# Nanobody design against a HicB-like antitoxin domain

The surface covered by this nanobody has two neighboring parts. One is a stretch of β-strands whose backbone is available for hydrogen bonding. The other is a helix face that combines alanine and phenylalanine side chains with several glutamates. Both belong to a HicB-like antitoxin domain-containing protein from the bacterial candidate phyla.

Target sequence: MQLNLTSQIWKEGKMYVSYNPELDISTCGRTLNEAKKNLKEAIEAFLEEAEKMGTLKQILKESGFVLEKRKWQAPEFLGWERIPIAI

Starting nanobody (VHH): QVQLQESGGGLVQAGGSLRLSCAKSGRTSGLSAMGWFRQAPGKEREFVAAINFINGRTNYADSVKGRFTILRDKGMNTAYLQMNSLEPEDTAVYYCAAGIVRRGRGELYIFWGQGTQVTVSS

Here is the predicted structure of the unmutated complex.
Amino acid sequence: MQLNLTSQIWKEGKMYVSYNPELDISTCGRTLNEAKKNLKEAIEAFLEEAEKMGTLKQILKESGFVLEKRKWQAPEFLGWERIPIAI
Amino acid sequence: QVQLQESGGGLVQAGGSLRLSCAKSGRTSGLSAMGWFRQAPGKEREFVAAINFINGRTNYADSVKGRFTILRDKGMNTAYLQMNSLEPEDTAVYYCAAGIVRRGRGELYIFWGQGTQVTVSS
């Protein structure tokens, strides 16, 4: 199964924190590249375990994925922006 | 492919101390949550302690607060459980667990070790 998922990355102090909004999974690394790799591995471990347990379809449906022609489709990514806020 | 190896269990007299160790191996780099659970004979497995490697936060069951400390190495590969002032009621098989951090739903422990026996004699 092939999926294209979102990686959001921030620097928090010395750590790079990575987050996948589609599955709500977070991890970190000491470098940008490490945080990217760690997030991919966390997602893979989660989905592989879910498949073994027979819960994969339920998890994907609850996360907003849609099954079309026997391929799971992630929620459609439309973009990002930074919104300035004053309070 | 992910394996968790506990060590450090054994027999100790009441009031004594033990340090458990759990090392992750395999495809573990994304697993940012580790914890310890225990199960006494005839009882359900219960939470003992956990650490979130992203922010360093720890959490403890009320029954072990002040006596047990969860510790980590600098990476995300090893967690320790320092157990002080042990009581016979702490006798159980102790399991290491590793998993993922979720921002909205909390930690999910996916992988479990074989367990290590801790026996506290009076």
């Amino acid at each position: 199964m092939q999926l294209n998922l979102t990686s959001q990355i921030w620097k928090e102090g010395k750590m790079y924190v990575s987050y996948n909004p589609e599955l709500d999974i977070s991890t970190c690394g000491r470098t940008l590249n490490e945080a990217k790799k760690n997030l991919k591995e966390a997602i893979e471990a989660f989905l592989e375990e879910a498949e073994k347990m027979g819960t994969l379809k339920q998890i994907l449906k609850e996360s907003g994925f849609v099954l079309e022609k026997r391929k799971w489709q992630a929620p459609e990514f439309l973009g990002w922006e930074r919104i300035p806020i004053a309070i | 492919q992910v394996q968790l190896q506990e060590s450090g269990g054994g027999l100790v007299q009441a009031g004594g101390s033990l340090r458990l160790s759990c090392a992750k191996s395999g495809r573990t780099s994304g697993l940012s949550a580790m914890g310890w659970f225990r199960q006494a004979p005839g009882k359900e497995r219960e939470f003992v302690a956990a650490i979130n490697f992203i922010n360093g936060r720890t959490n403890y069951a009320d029954s072990v607060k002040g006596r047990f400390t969860i510790l980590r190495d600098k990476g995300m590969n090893t967690a320790y459980l320092q157990m002080n002032s042990l009581e016979p009621e702490d006798t159980a098989v102790y399991y290491c667990a590793a998993g993922i951090v979720r921002r909205g739903r909390g930690e999910l422990y996916i992988f479990w070790g074989q367990g290590t026996q801790v026996t506290v004699s009076s």

However plausible they look, all structures and binding effects here are computed predictions, not measurements. Residues are numbered sequentially along each chain, without an antibody scheme.

At the start, the binder's CDR1 meets target T27 and the helix residues N38, E41, E44 and E48. Its CDR2 lays I54 on the strands. Its CDR3 pairs backbone to backbone with the target, V101 with target S26 and R103 with target D24, and sets hydrophobic side chains against the helix. Each design is made from and compared with the template, meaning the best design so far.

## 1. F53L/R103N

The pair F53L/R103N is predicted to be harmful. In the template, F53 of CDR2 only grazes target C28, while R103 of CDR3 rests on target Y19 and pairs with the backbone of target D24. The variant cannot be placed reliably on the target, so its new contacts are unknown and neither substitution can be singled out. The starting design remains the template.

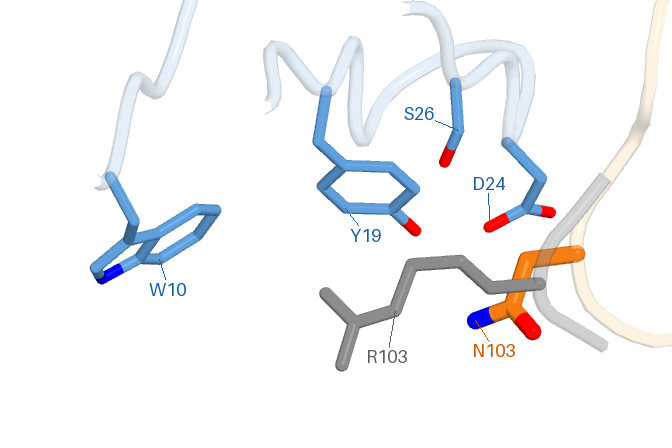
R103N beside target W10, Y19, D24 and S26, with the old side chain in gray, the new one in orange and target residues in blue. Here and below, any dashes link polar atoms that lie close in one sampled model; the text follows the consensus of the predictions, so the two can differ.

## 2. S32N

With S32N, computed binding goes down sharply, and the substitution is dropped. S32 of CDR1 lightly touches target S26 and T27, and the asparagine variant has no dependable bound structure. Such faint contacts do not explain so large a loss, although there may be too little room beside the strand for an amide.

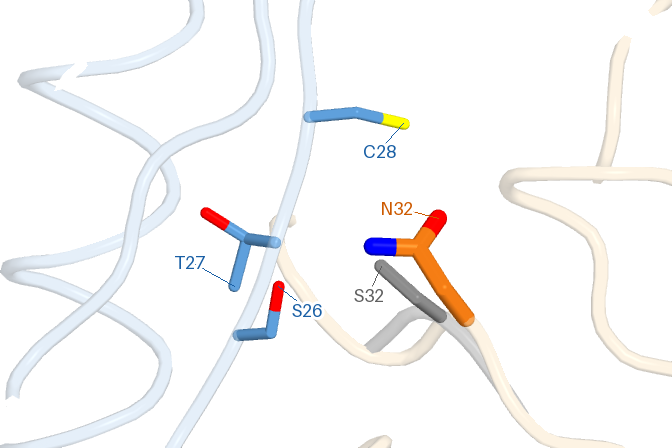
S32N next to target S26, T27 and C28.

## 3. R27Y/T28S

R27Y/T28S is predicted to be harmless, but offers no gain and is not kept. In CDR1, R27 forms salt bridges with target E44 and E48, whereas tyrosine merely brushes target E41. Binder position 28 touches that same glutamate lightly as either threonine or serine. The salt bridges thus appear dispensable, perhaps because water competes well for charged groups.

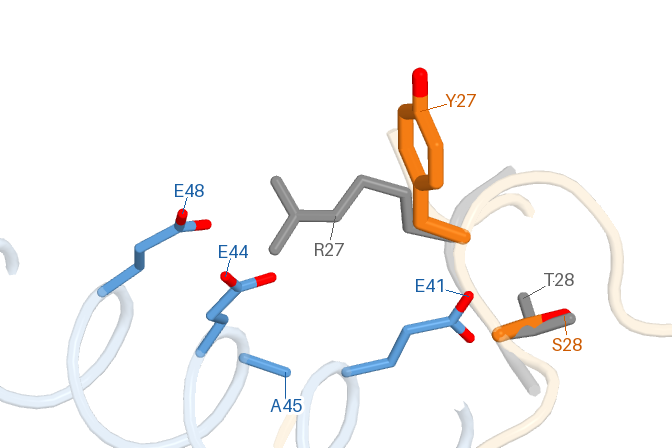
R27Y/T28S with target E41, E44, A45 and E48.

## 4. I100L/G104P

Computed binding falls a long way with I100L/G104P, so the template stands. In CDR3, I100 sits against target I25, A42 and F46, between strand and helix, and the G104 backbone hydrogen-bonds to target D24. The variant has no trustworthy placement. Leucine's different branching could spoil the fit, or proline, which restricts the backbone and lacks an amide hydrogen, could break the bond.

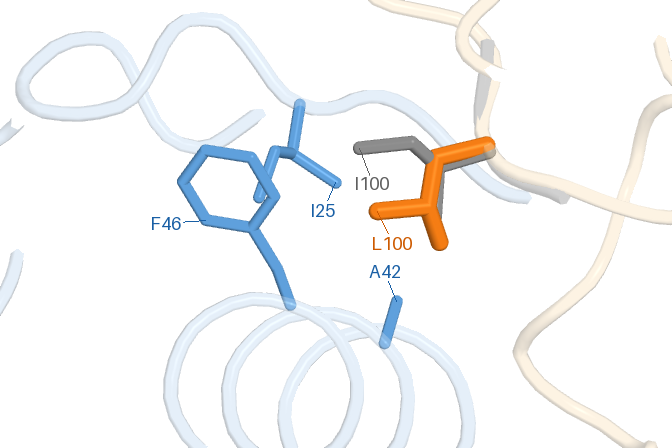
I100L among target I25, A42 and F46.

## 5. F53Y/L108M

F53Y/L108M is predicted to be harmful and is set aside. Binder F53 has only glancing contact with target C28, while L108 of CDR3 lies against target F46. Tyrosine adds a hydroxyl, and methionine replaces a branched side chain with a more flexible one. Both look conservative, yet the modelled complex becomes too uncertain to show which is responsible.

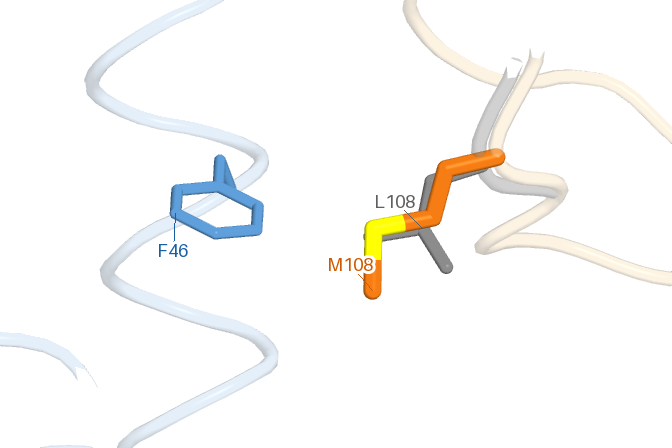
L108M beside target F46.

## 6. I54F/R105S

For I54F/R105S, the predicted effect is very harmful, and neither substitution is kept. I54 of CDR2 fits against target V17, S26, T27 and C28, while R105 of CDR3 just reaches target D24 and E62. No reliable arrangement emerges for the variant. An aromatic ring may be too bulky for the isoleucine's place, but losing a positive charge near acidic residues could also matter.

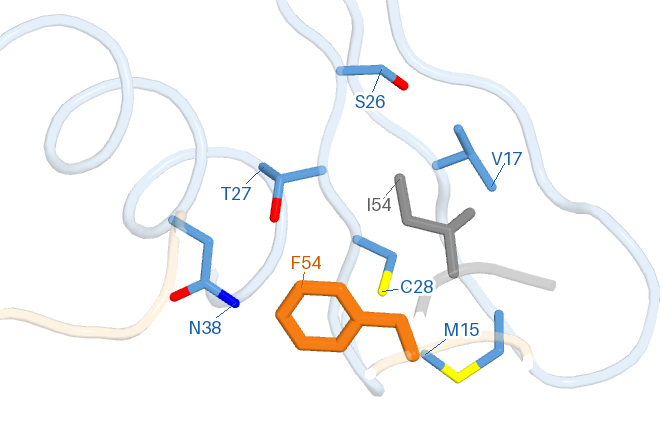
I54F laid onto the template's pose, with target M15, V17, S26, T27, C28 and N38.

## 7. S29P/R103F

Computed binding goes down with S29P/R103F, leaving the template unchanged. Binder S29 hydrogen-bonds to target N38 through its backbone and to target N38 and E41 through its hydroxyl. Proline removes the hydroxyl and constrains CDR1, while phenylalanine removes the charge of binder R103 beside target Y19 and D24. Either could contribute, and the variant's position is too uncertain to reveal new contacts.

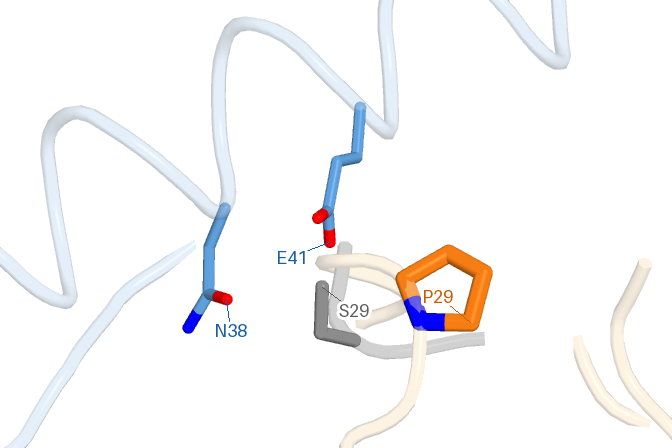
S29P near target N38 and E41.

## 8. S29D

S29D leaves computed binding about level and is not adopted. Aspartate keeps the backbone bond to target N38 and trades the serine's side-chain hydrogen bonds for a salt bridge with target K37. Binder I110 also gains contact with target A45. The gains may offset the losses, and the serine hydroxyl seems replaceable.

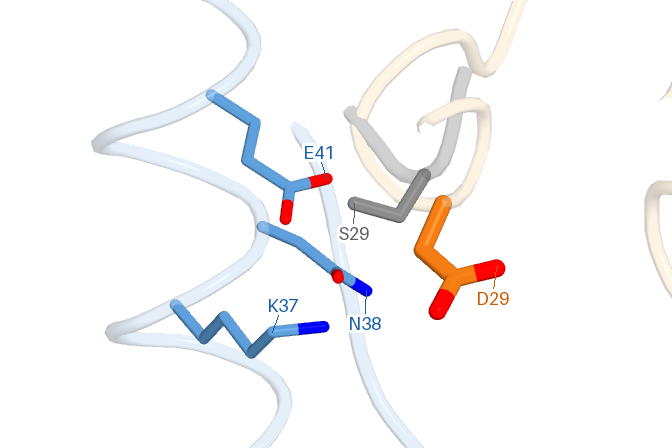
S29D with target K37, N38 and E41.

## 9. S29N/G104K

With S29N/G104K, computed binding goes up sharply. Binder N29 gives up the serine's hydrogen bonds here and only skims target T27, N38 and E41. In CDR3, K104 keeps the backbone bond to target D24 and now also packs against that residue, while the backbone of binder R105 gains a bond to it.

A fuller grip on this aspartate, with a positive charge nearby, is a reasonable explanation, though neither substitution is tested alone. This design becomes the template.

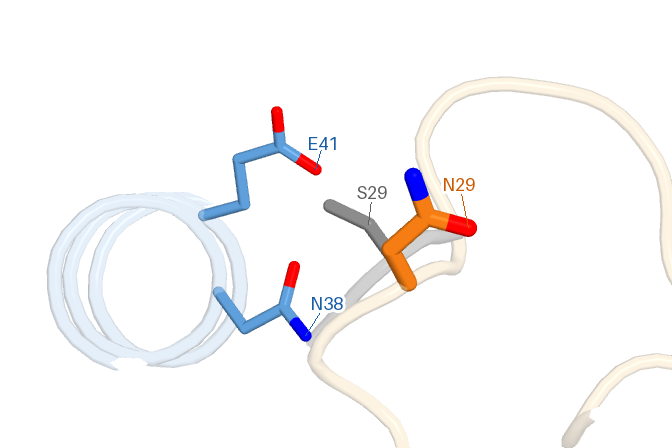
S29N beside target N38 and E41.

## 10. G30T/K104N

G30T/K104N is predicted to be very harmful and is discarded. The backbone of G30 in CDR1 hydrogen-bonds to target T27; threonine loses this bond and presses against target N38, E41 and A42. Binder N104 retains the lysine's contacts with target D24 and adds a side-chain hydrogen bond, but carries no charge. Binder F111 also comes away from target A45.

Added bulk at position 30 may displace the loop, and the lost charge may add to the cost. New contacts do not guarantee a better design.

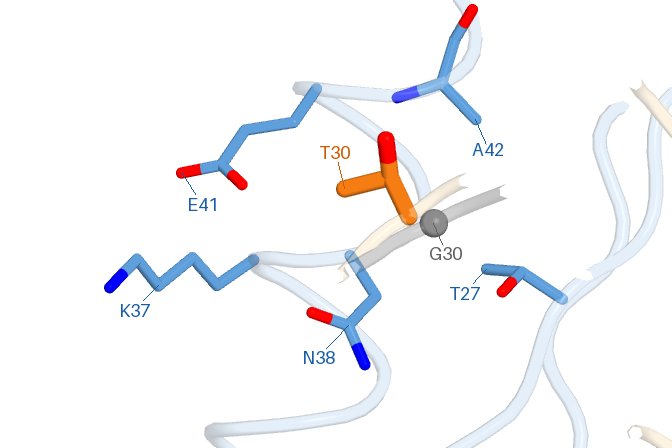
G30T among target T27, K37, N38, E41 and A42.

## 11. R103P

On its own, R103P is predicted to be helpful. In the template, the arginine lies against target W10, Y19 and S26 and makes backbone hydrogen bonds with target D24. Proline gives up those bonds and nestles against target Y19, D24 and S26. Elsewhere, binder I110 loses contact with target F46, and binder F111 with target A45.

The ring may hold CDR3 in a shape that suits the strand, which would outweigh these losses. P103 joins the template.

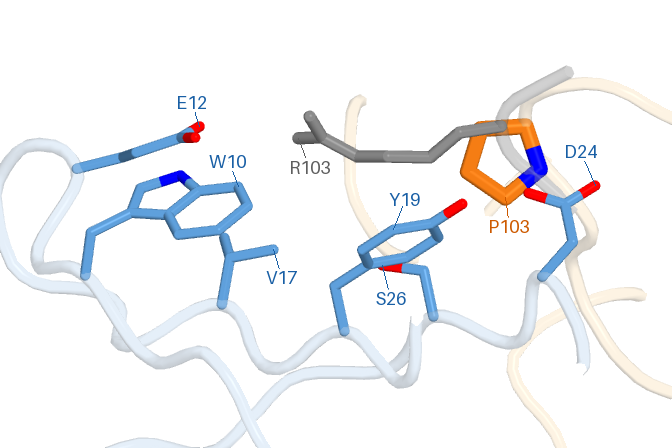
R103P with target W10, Y19, D24 and S26 among the surrounding residues.

## 12. N29S/S32N

Computed binding goes down for N29S/S32N, which is not carried forward. Serine at binder position 29 restores hydrogen bonds to target N38 and E41. Binder S32, however, hydrogen-bonds to target T27 in this template, and asparagine only brushes target S26, T27 and C28. Binder G30 also loses its bond to target T27, and binder I100 its contact with target F46.

Since S32N alone is predicted to be harmful in design 2, it is the likelier cause, perhaps by crowding CDR1 off the strand.

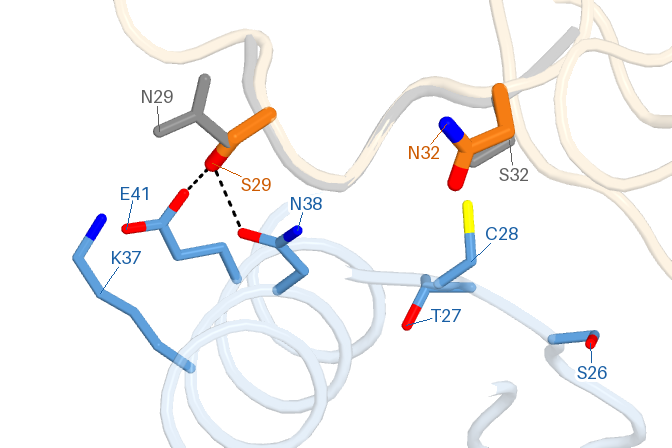
N29S/S32N with target S26, T27, C28, K37, N38 and E41.

## 13. N29S/I110L

N29S/I110L is predicted to be harmless, with no clear gain, so the template stays. Binder S29 again hydrogen-bonds to target N38 and E41. In CDR3, leucine at 110 covers target A45 and E49 as isoleucine does, and binder F111 gains contact with target E49. Unless the substitutions cancel each other, the serine's extra bonds seem to add little.

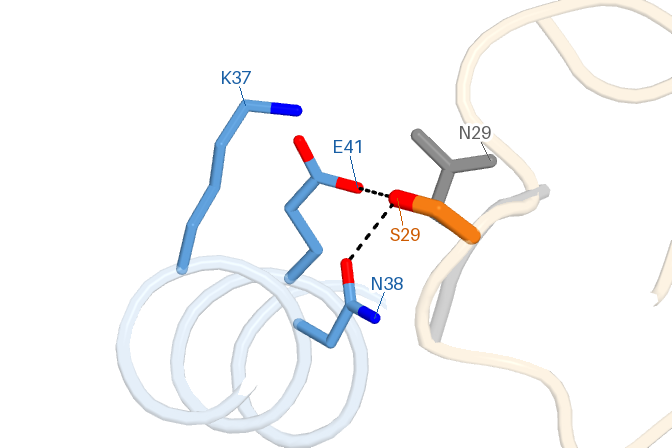
N29S near target K37, N38 and E41.

## 14. E107L/I110L

Computed binding goes up with E107L/I110L. Position 107 of CDR3 makes no lasting target contact as glutamate or leucine, and binder L110 keeps the contacts with target A45 and E49. The differences lie elsewhere: binder R102 now hydrogen-bonds to the backbone of target L23 and D24 and leans on target F46, while binder R105 stops packing against target D24.

Removing a negative charge may free R102 to reach the target, or simply suit an acidic surface. Design 13 hints that I110L does little, but E107L is not tested alone. Both enter the template.

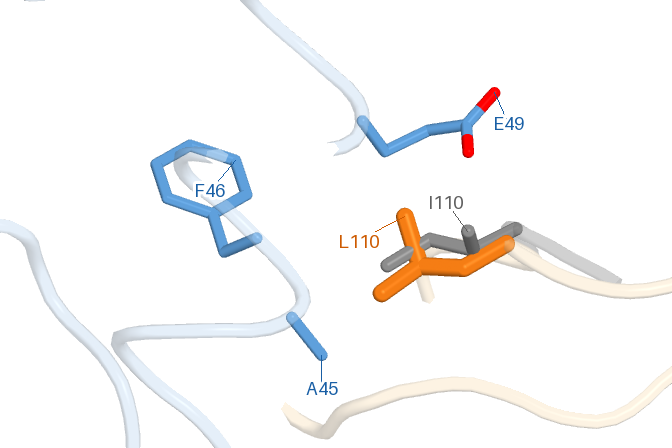
I110L beside target A45, F46 and E49.

## 15. R27K

R27K makes little difference to computed binding, and the template keeps its arginine. Binder R27 rests on target E41 and forms salt bridges with target E41 and E44; lysine retains only the packing. As in design 3, the salt bridges from this position appear to contribute little.

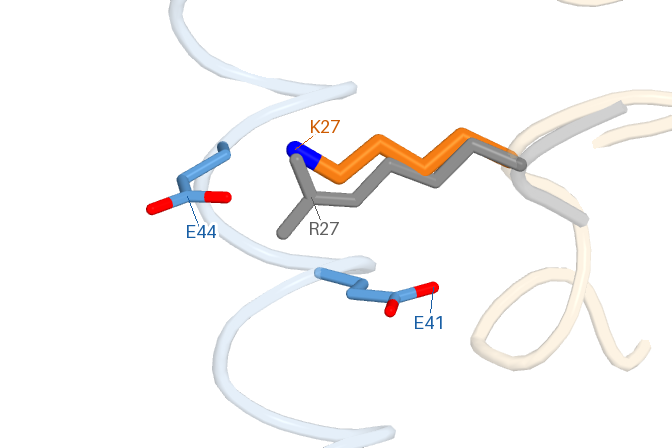
R27K next to target E41 and E44.

## 16. G30N/L31V

G30N/L31V is predicted to be very harmful and is not kept. Binder N30 lies against target E41 and lacks the glycine's backbone bond to target T27, while V31 loses the leucine's light touch on target A45. Binder S32 gains a bond to the backbone of target S26, but binder R27 loses its packing on target E41, and binder N29 loses a backbone bond that it makes to target N38 in this template.

As in design 10, a side chain at position 30 seems to disturb CDR1, although each design includes a second substitution.

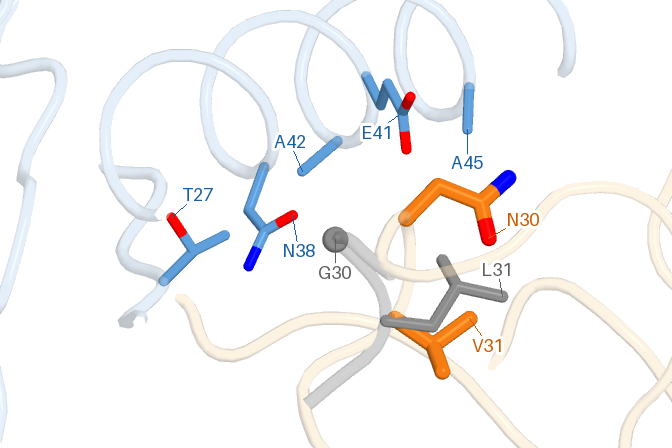
G30N/L31V with target T27, N38, E41, A42 and A45.

## What this target wants from a binder

Design 14 is the best overall. It carries S29N/R103P/G104K/E107L/I110L, and its computed binding is far above that of the start.

Final nanobody: QVQLQESGGGLVQAGGSLRLSCAKSGRTNGLSAMGWFRQAPGKEREFVAAINFINGRTNYADSVKGRFTILRDKGMNTAYLQMNSLEPEDTAVYYCAAGIVRPKRGLLYLFWGQGTQVTVSS

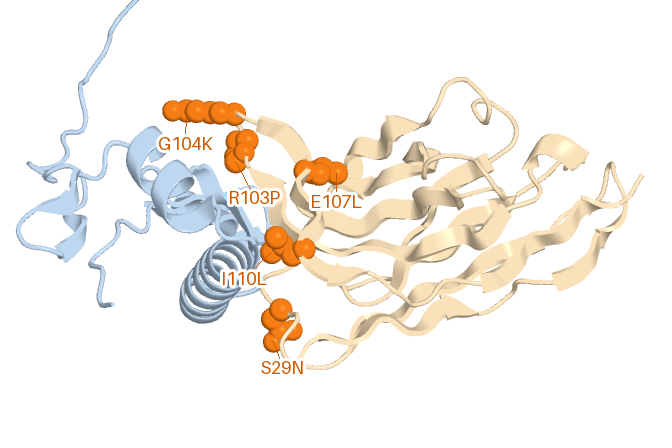
The final complex, with the target in pale blue, the binder in pale orange and side chains that differ from the start as orange spheres.

The predictions favor a CDR3 that follows the target strand and surrounds target D24. The backbone of binder V101 pairs with target S26, proline suits binder position 103, and the positive residues R102, K104 and R105 all engage the aspartate, the last through a salt bridge. The best design also has leucine in place of glutamate at binder position 107.

Hydrophobic side chains cover much of the remaining site: binder I54 on the strands, I100 between strand and helix, and L108, L110 and F111 along target A45, F46 and E49. Isoleucine and leucine both appear acceptable at 110. Designs that alter binder positions 53, 54, 100 or 108 all lose computed binding, so the original residues are the safer choice, though that evidence comes from paired substitutions.

In CDR1, the predictions favor small residues near target T27, namely glycine at 30 and serine at 32. Position 27 tolerates arginine, lysine or tyrosine, and position 29 accepts serine, aspartate or asparagine. They argue against asparagine at 32 and, less directly, against a side chain at 30 or proline at binder positions 29 and 104.